Side-chain requirements of a minibinder for a Lentilactobacillus DUF3892 protein

The site on this DUF3892 domain-containing protein from Lentilactobacillus poses a problem of mixed chemistry. Its helical and strand surfaces place nonpolar side chains beside charged and hydrogen-bonding ones, and a binder has to cover the former without stranding the latter away from water or a partner. No experimental measurements are involved; structures and binding effects alike are computational predictions.

Target sequence: MIHQIVAIRLRTYSKGKQASPENIDLIKQASGKIELIQATAANIIRGDHYFYILGNGTYEITYDYDHDNALYIKTKNSLSRHDRLLDLPRI

Starting minibinder, 92 residues: MTRRERLRREARELIDRFNGAQDRFFEIVEEGGDAEQLRRAADEVRALLRVADRLKRGAREERDRDLQEVLAIMEMALRRLLELIEAELAAM

Computed backbone of the complex, before any changes:
Amino acid sequence: MIHQIVAIRLRTYSKGKQASPENIDLIKQASGKIELIQATAANIIRGDHYFYILGNGTYEITYDYDHDNALYIKTKNSLSRHDRLLDLPRI
Amino acid sequence: MTRRERLRREARELIDRFNGAQDRFFEIVEEGGDAEQLRRAADEVRALLRVADRLKRGAREERDRDLQEVLAIMEMALRRLLELIEAELAAM
């Protein structure tokens, strides 16, 4: 299936720290469904596609693991520092 | 049906059951449900964690690496959902 992400939620983070894709814990789909990013990753593995629209661009997402082996989502082929996924509205 | 094929079918079913449990939890939160609904949601997630644990053992025994990764992600998802449910219960 193909899913559009319209909003994200970040985990609580320390004051002064810059947000990163590793801080995202929930997404909201265009359908209105809220889901854990772990569910997003499981669905991607089984063949679903997730994307978002920002400005005039359409961006597909993927998942990865950080240095602590914690799962996160990010824009496919993005440079990690400036991921446009973070520009989506907040839930 | 081979054991590997059966385990892969059960993992697909686990993903679908997890998605249902996740949807029900967020509906409960959004619509202002009670502690009994949340306790039932937590019990469902605990049951799914037991299924995930069994499937993980089977996937290791079958040396099915792709299935092992899917089940590891599913275990993370289930544990996180349980944490969210328990946090809601604690806030009541």

The binder meets the target with helices 1 and 3. Each trial makes one mutation in the binder and is compared with the reference, the best design so far. A mutation is carried forward only if it yields a new reference.

Trial 1 makes F26Y in helix 1, where Phe26 lies against target Leu26 and Ile34. Computed binding goes down sharply. The variant cannot be placed on the target with confidence, so its contacts are unknown; the added hydroxyl may be costly to bury against these nonpolar side chains.

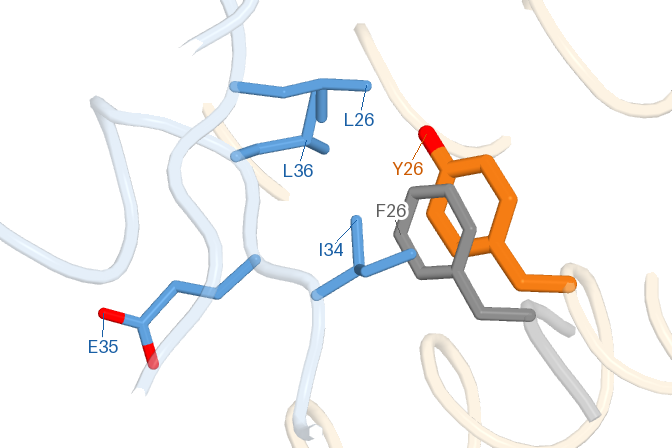
F26Y near target Leu26 and Ile34, with the old side chain gray, the new one orange and target residues blue. Only one of the repeated predictions is pictured each time, with dashes for its possible hydrogen bonds; the text goes by what most predictions agree on, which may be fewer bonds.

Trial 2 tests V70F in helix 3, where Val70 touches target Ile45. The predicted effect is positive, and the variant becomes the reference. Phe70 keeps Ile45 and also reaches target Ala42, so the ring probably covers more of the nonpolar face of the target helix.

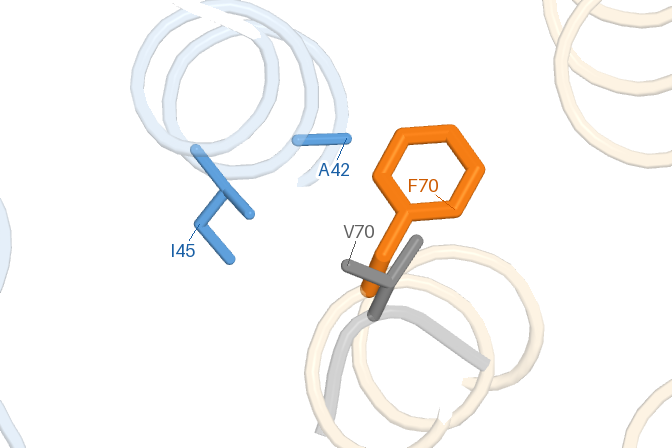
V70F with target Ala42 and Ile45.

In trial 3, A77F replaces a helix 3 alanine that rests on target Gln38. This is predicted to weaken binding greatly. No reliable binding arrangement emerges, plausibly because a ring cannot fit where a methyl group already meets the target.

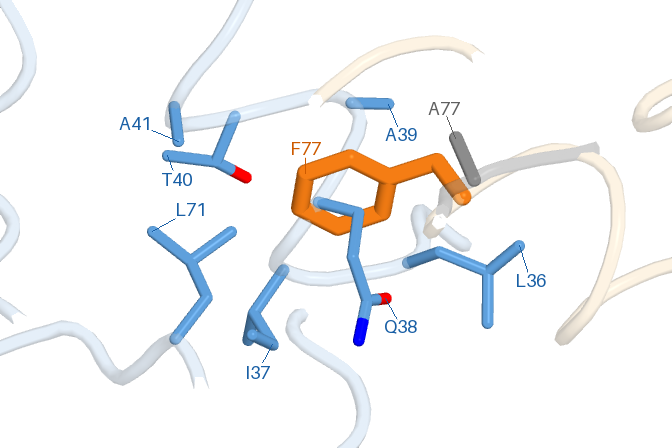
A77F laid onto the earlier design's pose, near target Leu36, Gln38 and Ala39.

Trial 4, D16N, removes the charge from Asp16 in helix 1, which only grazes target Arg46 in the reference. Computed binding is essentially unchanged, and Asp16 stays. Asn16 makes the same marginal contact, suggesting that the salt bridge modelled here in the starting design contributes little.

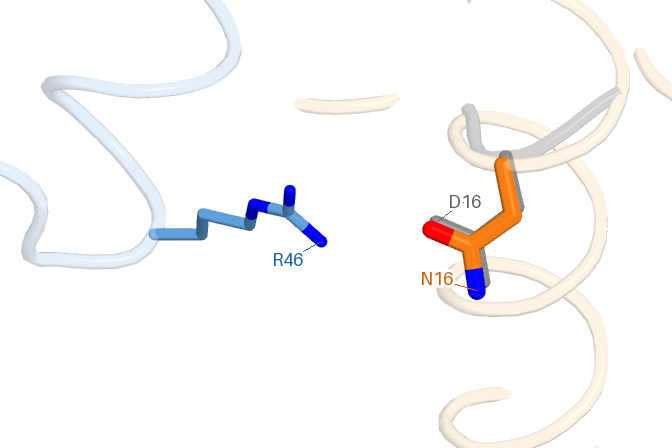
D16N beside target Arg46.

Trial 5 introduces I15V in helix 1, where Ile15 contacts target Ala42 and Arg46. The predicted effect is negative. Val15 retains only Arg46, and binder Ile73 loses target Gln38. Valine, one carbon smaller, seems too short to span this patch.

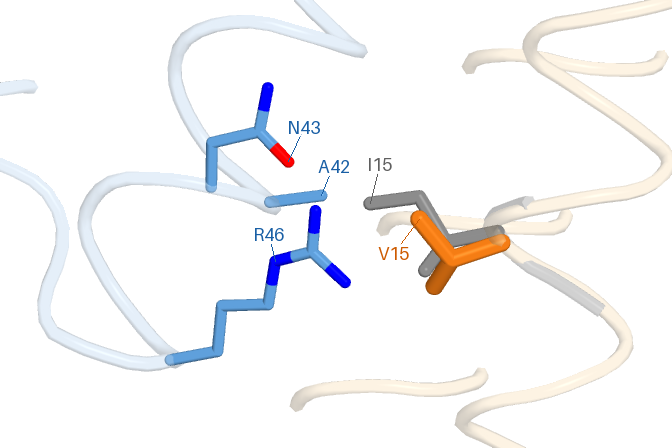
I15V with target Ala42, Asn43 and Arg46.

Trial 6 makes E69L in helix 3. Glu69 lies against target Ile45 and Tyr63 and hydrogen-bonds to target Tyr63 and Tyr65. Computed binding goes down. Leu69 holds no persistent contact, and binder Ile73 loses target Gln38 and Tyr63. The likely cause is that leucine cannot accept hydrogen bonds from the tyrosine hydroxyls.

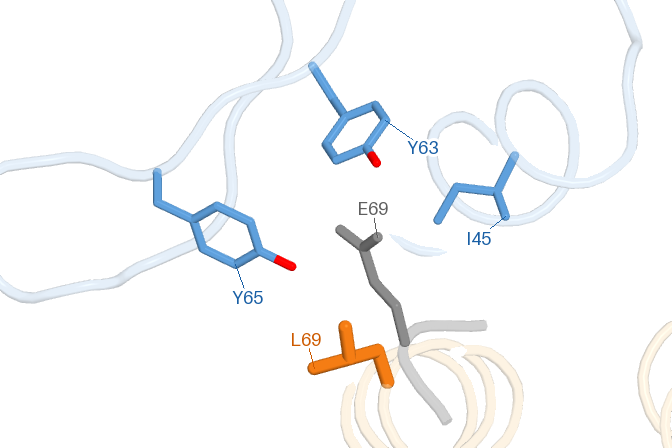
E69L with target Ile45, Tyr63 and Tyr65.

In trial 7, M76N changes a helix 3 methionine that brushes target Gln38, Tyr65 and Leu71. The mutation is predicted to weaken binding. Asn76 contacts Gln38 and hydrogen-bonds to it, but binder Glu69 loses target Ile45 and its bond to target Tyr63, while binder Ile73 loses target Ala41. The new bond apparently does not repay these losses.

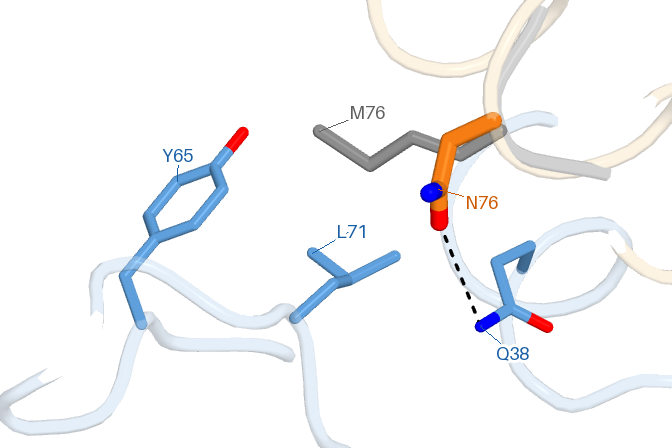
M76N among target Gln38, Tyr65 and Leu71.

Trial 8 tests I73M in helix 3, where Ile73 is surrounded by target Gln38, Ala41, Ala42, Ile45, Tyr63 and Leu71. The predicted effect is negative. Met73 keeps only Ala42, Ile45 and Leu71. Elsewhere binder Asn19 gains a hydrogen bond to target Asn43, while binder Ile15, Phe26 and Glu69 lose some packing. A flexible, unbranched chain probably fills this hollow less well than isoleucine.

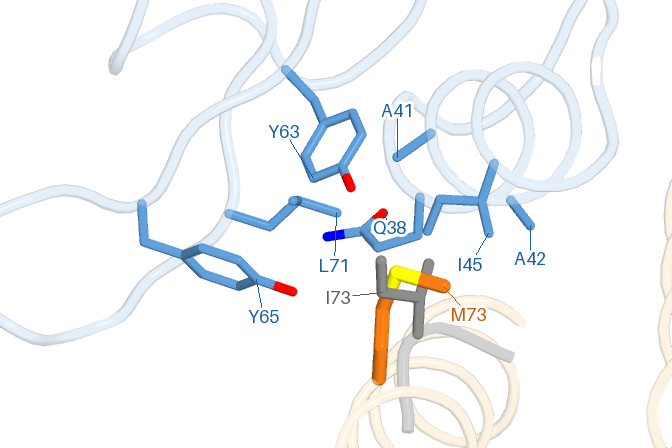
I73M amid target Gln38, Ala41, Ala42, Ile45, Tyr63 and Leu71.

Trial 9, I73Y, replaces the same enclosed isoleucine with an aromatic residue. Computed binding goes down steeply. Tyr73 hydrogen-bonds to the backbone of target Gln38 but gives up target Ala41 and Tyr63, and binder Glu69 loses its bond to Tyr63. Together with methionine, this suggests that shape matters more here than added bulk or an extra hydrogen bond.

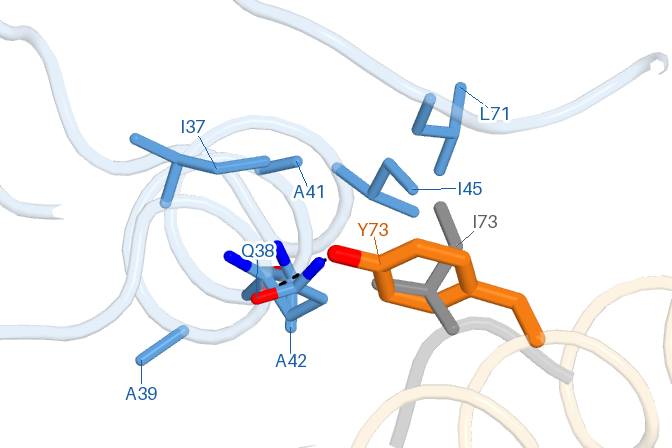
I73Y with target Gln38, Ala42, Ile45 and Leu71.

Trial 10 makes D66P in helix 3, where Asp66 has only glancing contact with target Ile45. The predicted effect is neutral, and the reference stands. Pro66 has no lasting target contact. Proline often disrupts helices, but may be tolerated this early in one and at the edge of the interface.

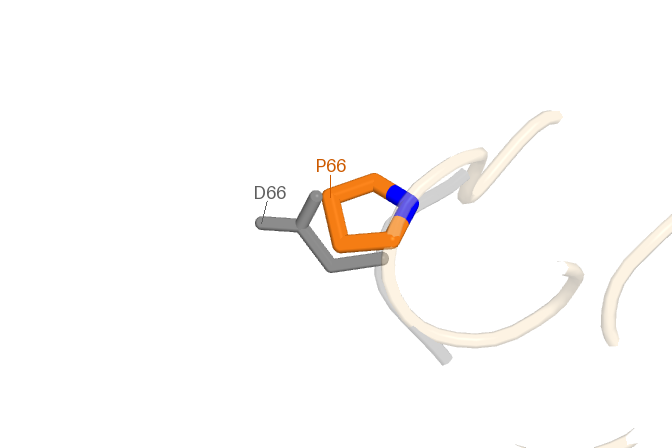
D66P, with no target residue close enough to be drawn.

In trial 11, A77E puts a carboxylate in place of the alanine next to target Gln38. The predicted effect is strongly negative. The binder adopts a different pose, in which Glu77 forms a salt bridge with target Lys28 and touches target Ile34. As with phenylalanine, the original arrangement probably has no room for the larger side chain.

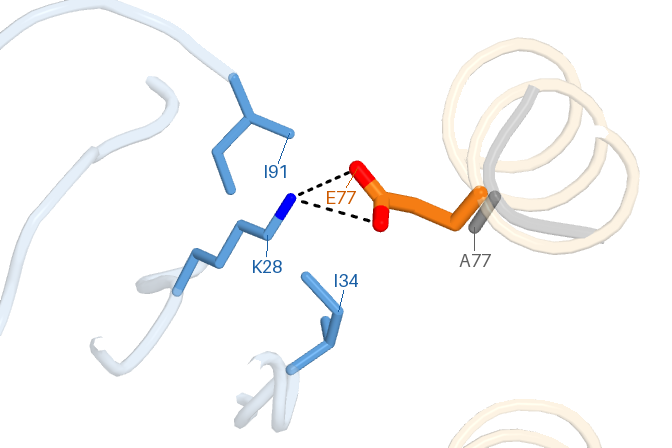
A77E with the old binder laid onto the new pose, near target Lys28, Ile34 and Ile91.

Trial 12 introduces L84E in helix 3, where Leu84 lightly contacts target Leu36. Computed binding goes down. Glu84 only skims target Arg9 and Leu36. Some packing is gained elsewhere, but binder Glu69 loses its bond to target Tyr65, and binder Ile73 and Met74 also lose contacts. A charge without a firm partner may shift how the helix sits.

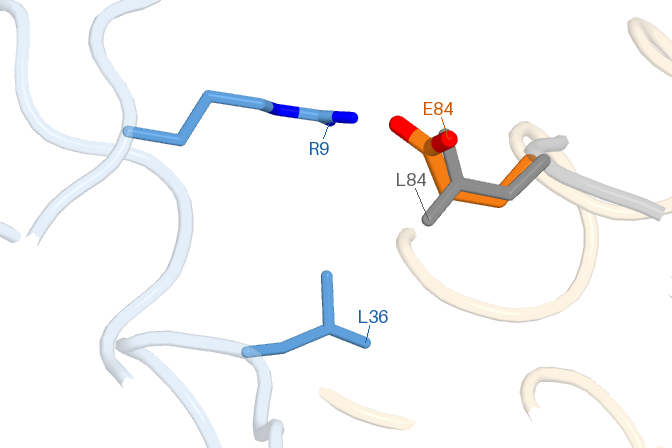
L84E near target Arg9 and Leu36.

Trial 13, F70R, replaces the ring that covers target Ala42 and Ile45. This is predicted to weaken binding. Arg70 touches only Ile45, and binder Ile15 and Met74 also lose Ala42. Both valine and arginine miss that alanine, supporting the inference that covering it gives phenylalanine its advantage.

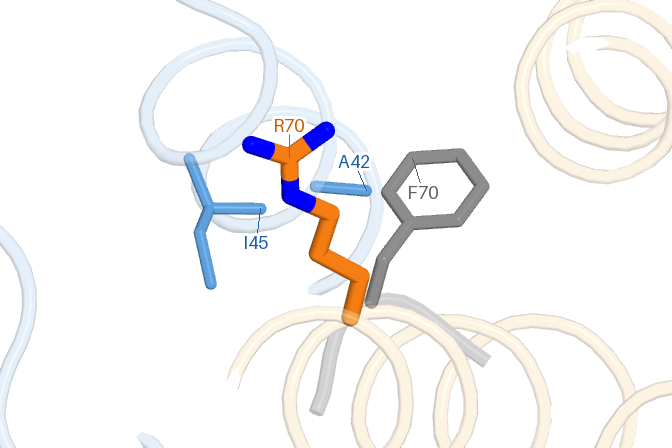
F70R with target Ala42 and Ile45.

Trial 14 tests I15L, moving the branch point of the side chain that meets target Ala42 and Arg46. Computed binding goes up, making this variant the reference. Leu15 keeps both partners and adds target Asn43, although binder Glu69 and Ile73 lose some packing. Branching farther from the backbone probably extends coverage of the target helix, consistent with the result for the shorter valine.

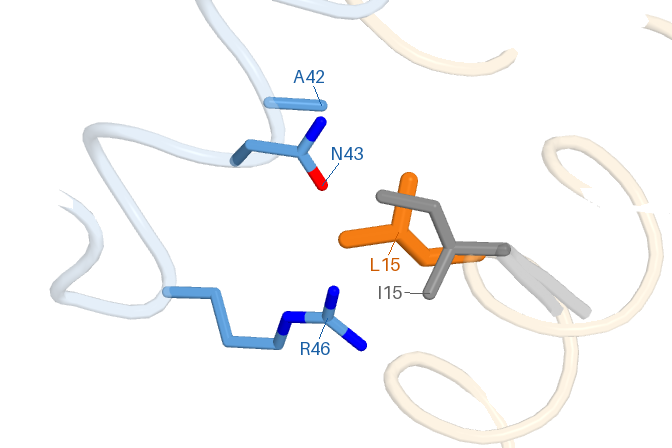
I15L with target Ala42, Asn43 and Arg46.

In trial 15, A77G removes the methyl group that sits against target Gln38. The mutation is predicted to strengthen binding and enters the reference. Gly77 makes only faint contact with target Leu36 and Gln38, but binder Phe18 gains Leu36, and binder Ile73 gains target Gln38 and Tyr63. Although glycine usually destabilizes helices, here it may let neighboring residues settle closer, which fits the losses with phenylalanine and glutamate.

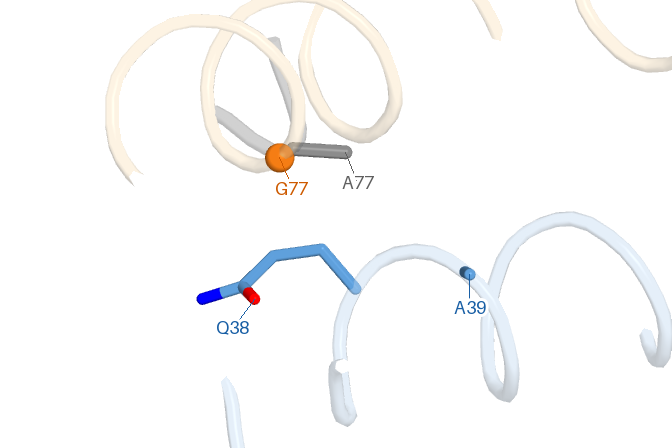
A77G beside target Gln38 and Ala39.

Trial 16 makes F18V in helix 1, where Phe18 lies against target Leu36 and Ala39. Computed binding stays about level, and Phe18 is retained. Val18 has no consistent target contact and binder Ile73 loses target Tyr63, while binder Arg12 gains packing and a backbone hydrogen bond with target Arg46. The contacts do not settle whether these changes cancel or the ring contributes little.

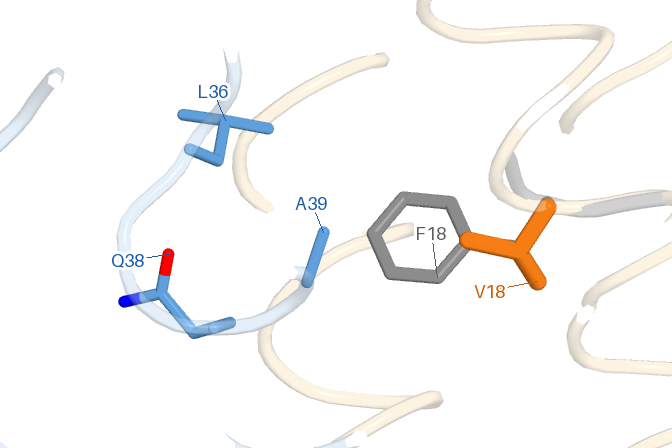
F18V near target Leu36, Gln38 and Ala39.

The best design overall is that of trial 15, which carries V70F, I15L and A77G. Its interface is modelled with confidence, and its predicted binding is far better than that of the start.

Final sequence: MTRRERLRREARELLDRFNGAQDRFFEIVEEGGDAEQLRRAADEVRALLRVADRLKRGAREERDRDLQEFLAIMEMGLRRLLELIEAELAAM

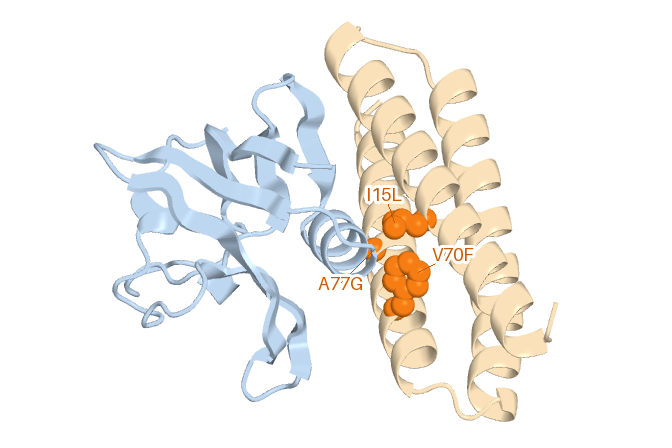
The final complex, with the target pale blue, the binder pale orange and the changes I15L, V70F and A77G as orange spheres.

The predictions favor a binder that covers the target helix around Ala42 and Ile45 with closely fitted nonpolar side chains: leucine at binder position 15, phenylalanine at 70 and isoleucine at 73. They also favor glycine at 77, phenylalanine at 26 against target Ile34, and glutamate at 69 to accept hydrogen bonds from target Tyr63 and Tyr65. In the final model, binder Asn19, Gln22 and Arg80 add polar links to target Asn43, the Leu36 backbone and Asp25, respectively, though no trial tests them.

Binder positions 16, 18 and 66 tolerate the substitutions tried. The predictions most strongly disfavor large side chains at 77 and tyrosine at 26 or 73. They also disfavor valine at 15, leucine at 69, methionine at 73, and the polar or charged replacements tried at 70, 76 and 84. On this target, they favor preserving the fit of the whole interface over adding a hydrogen bond or salt bridge that disturbs it.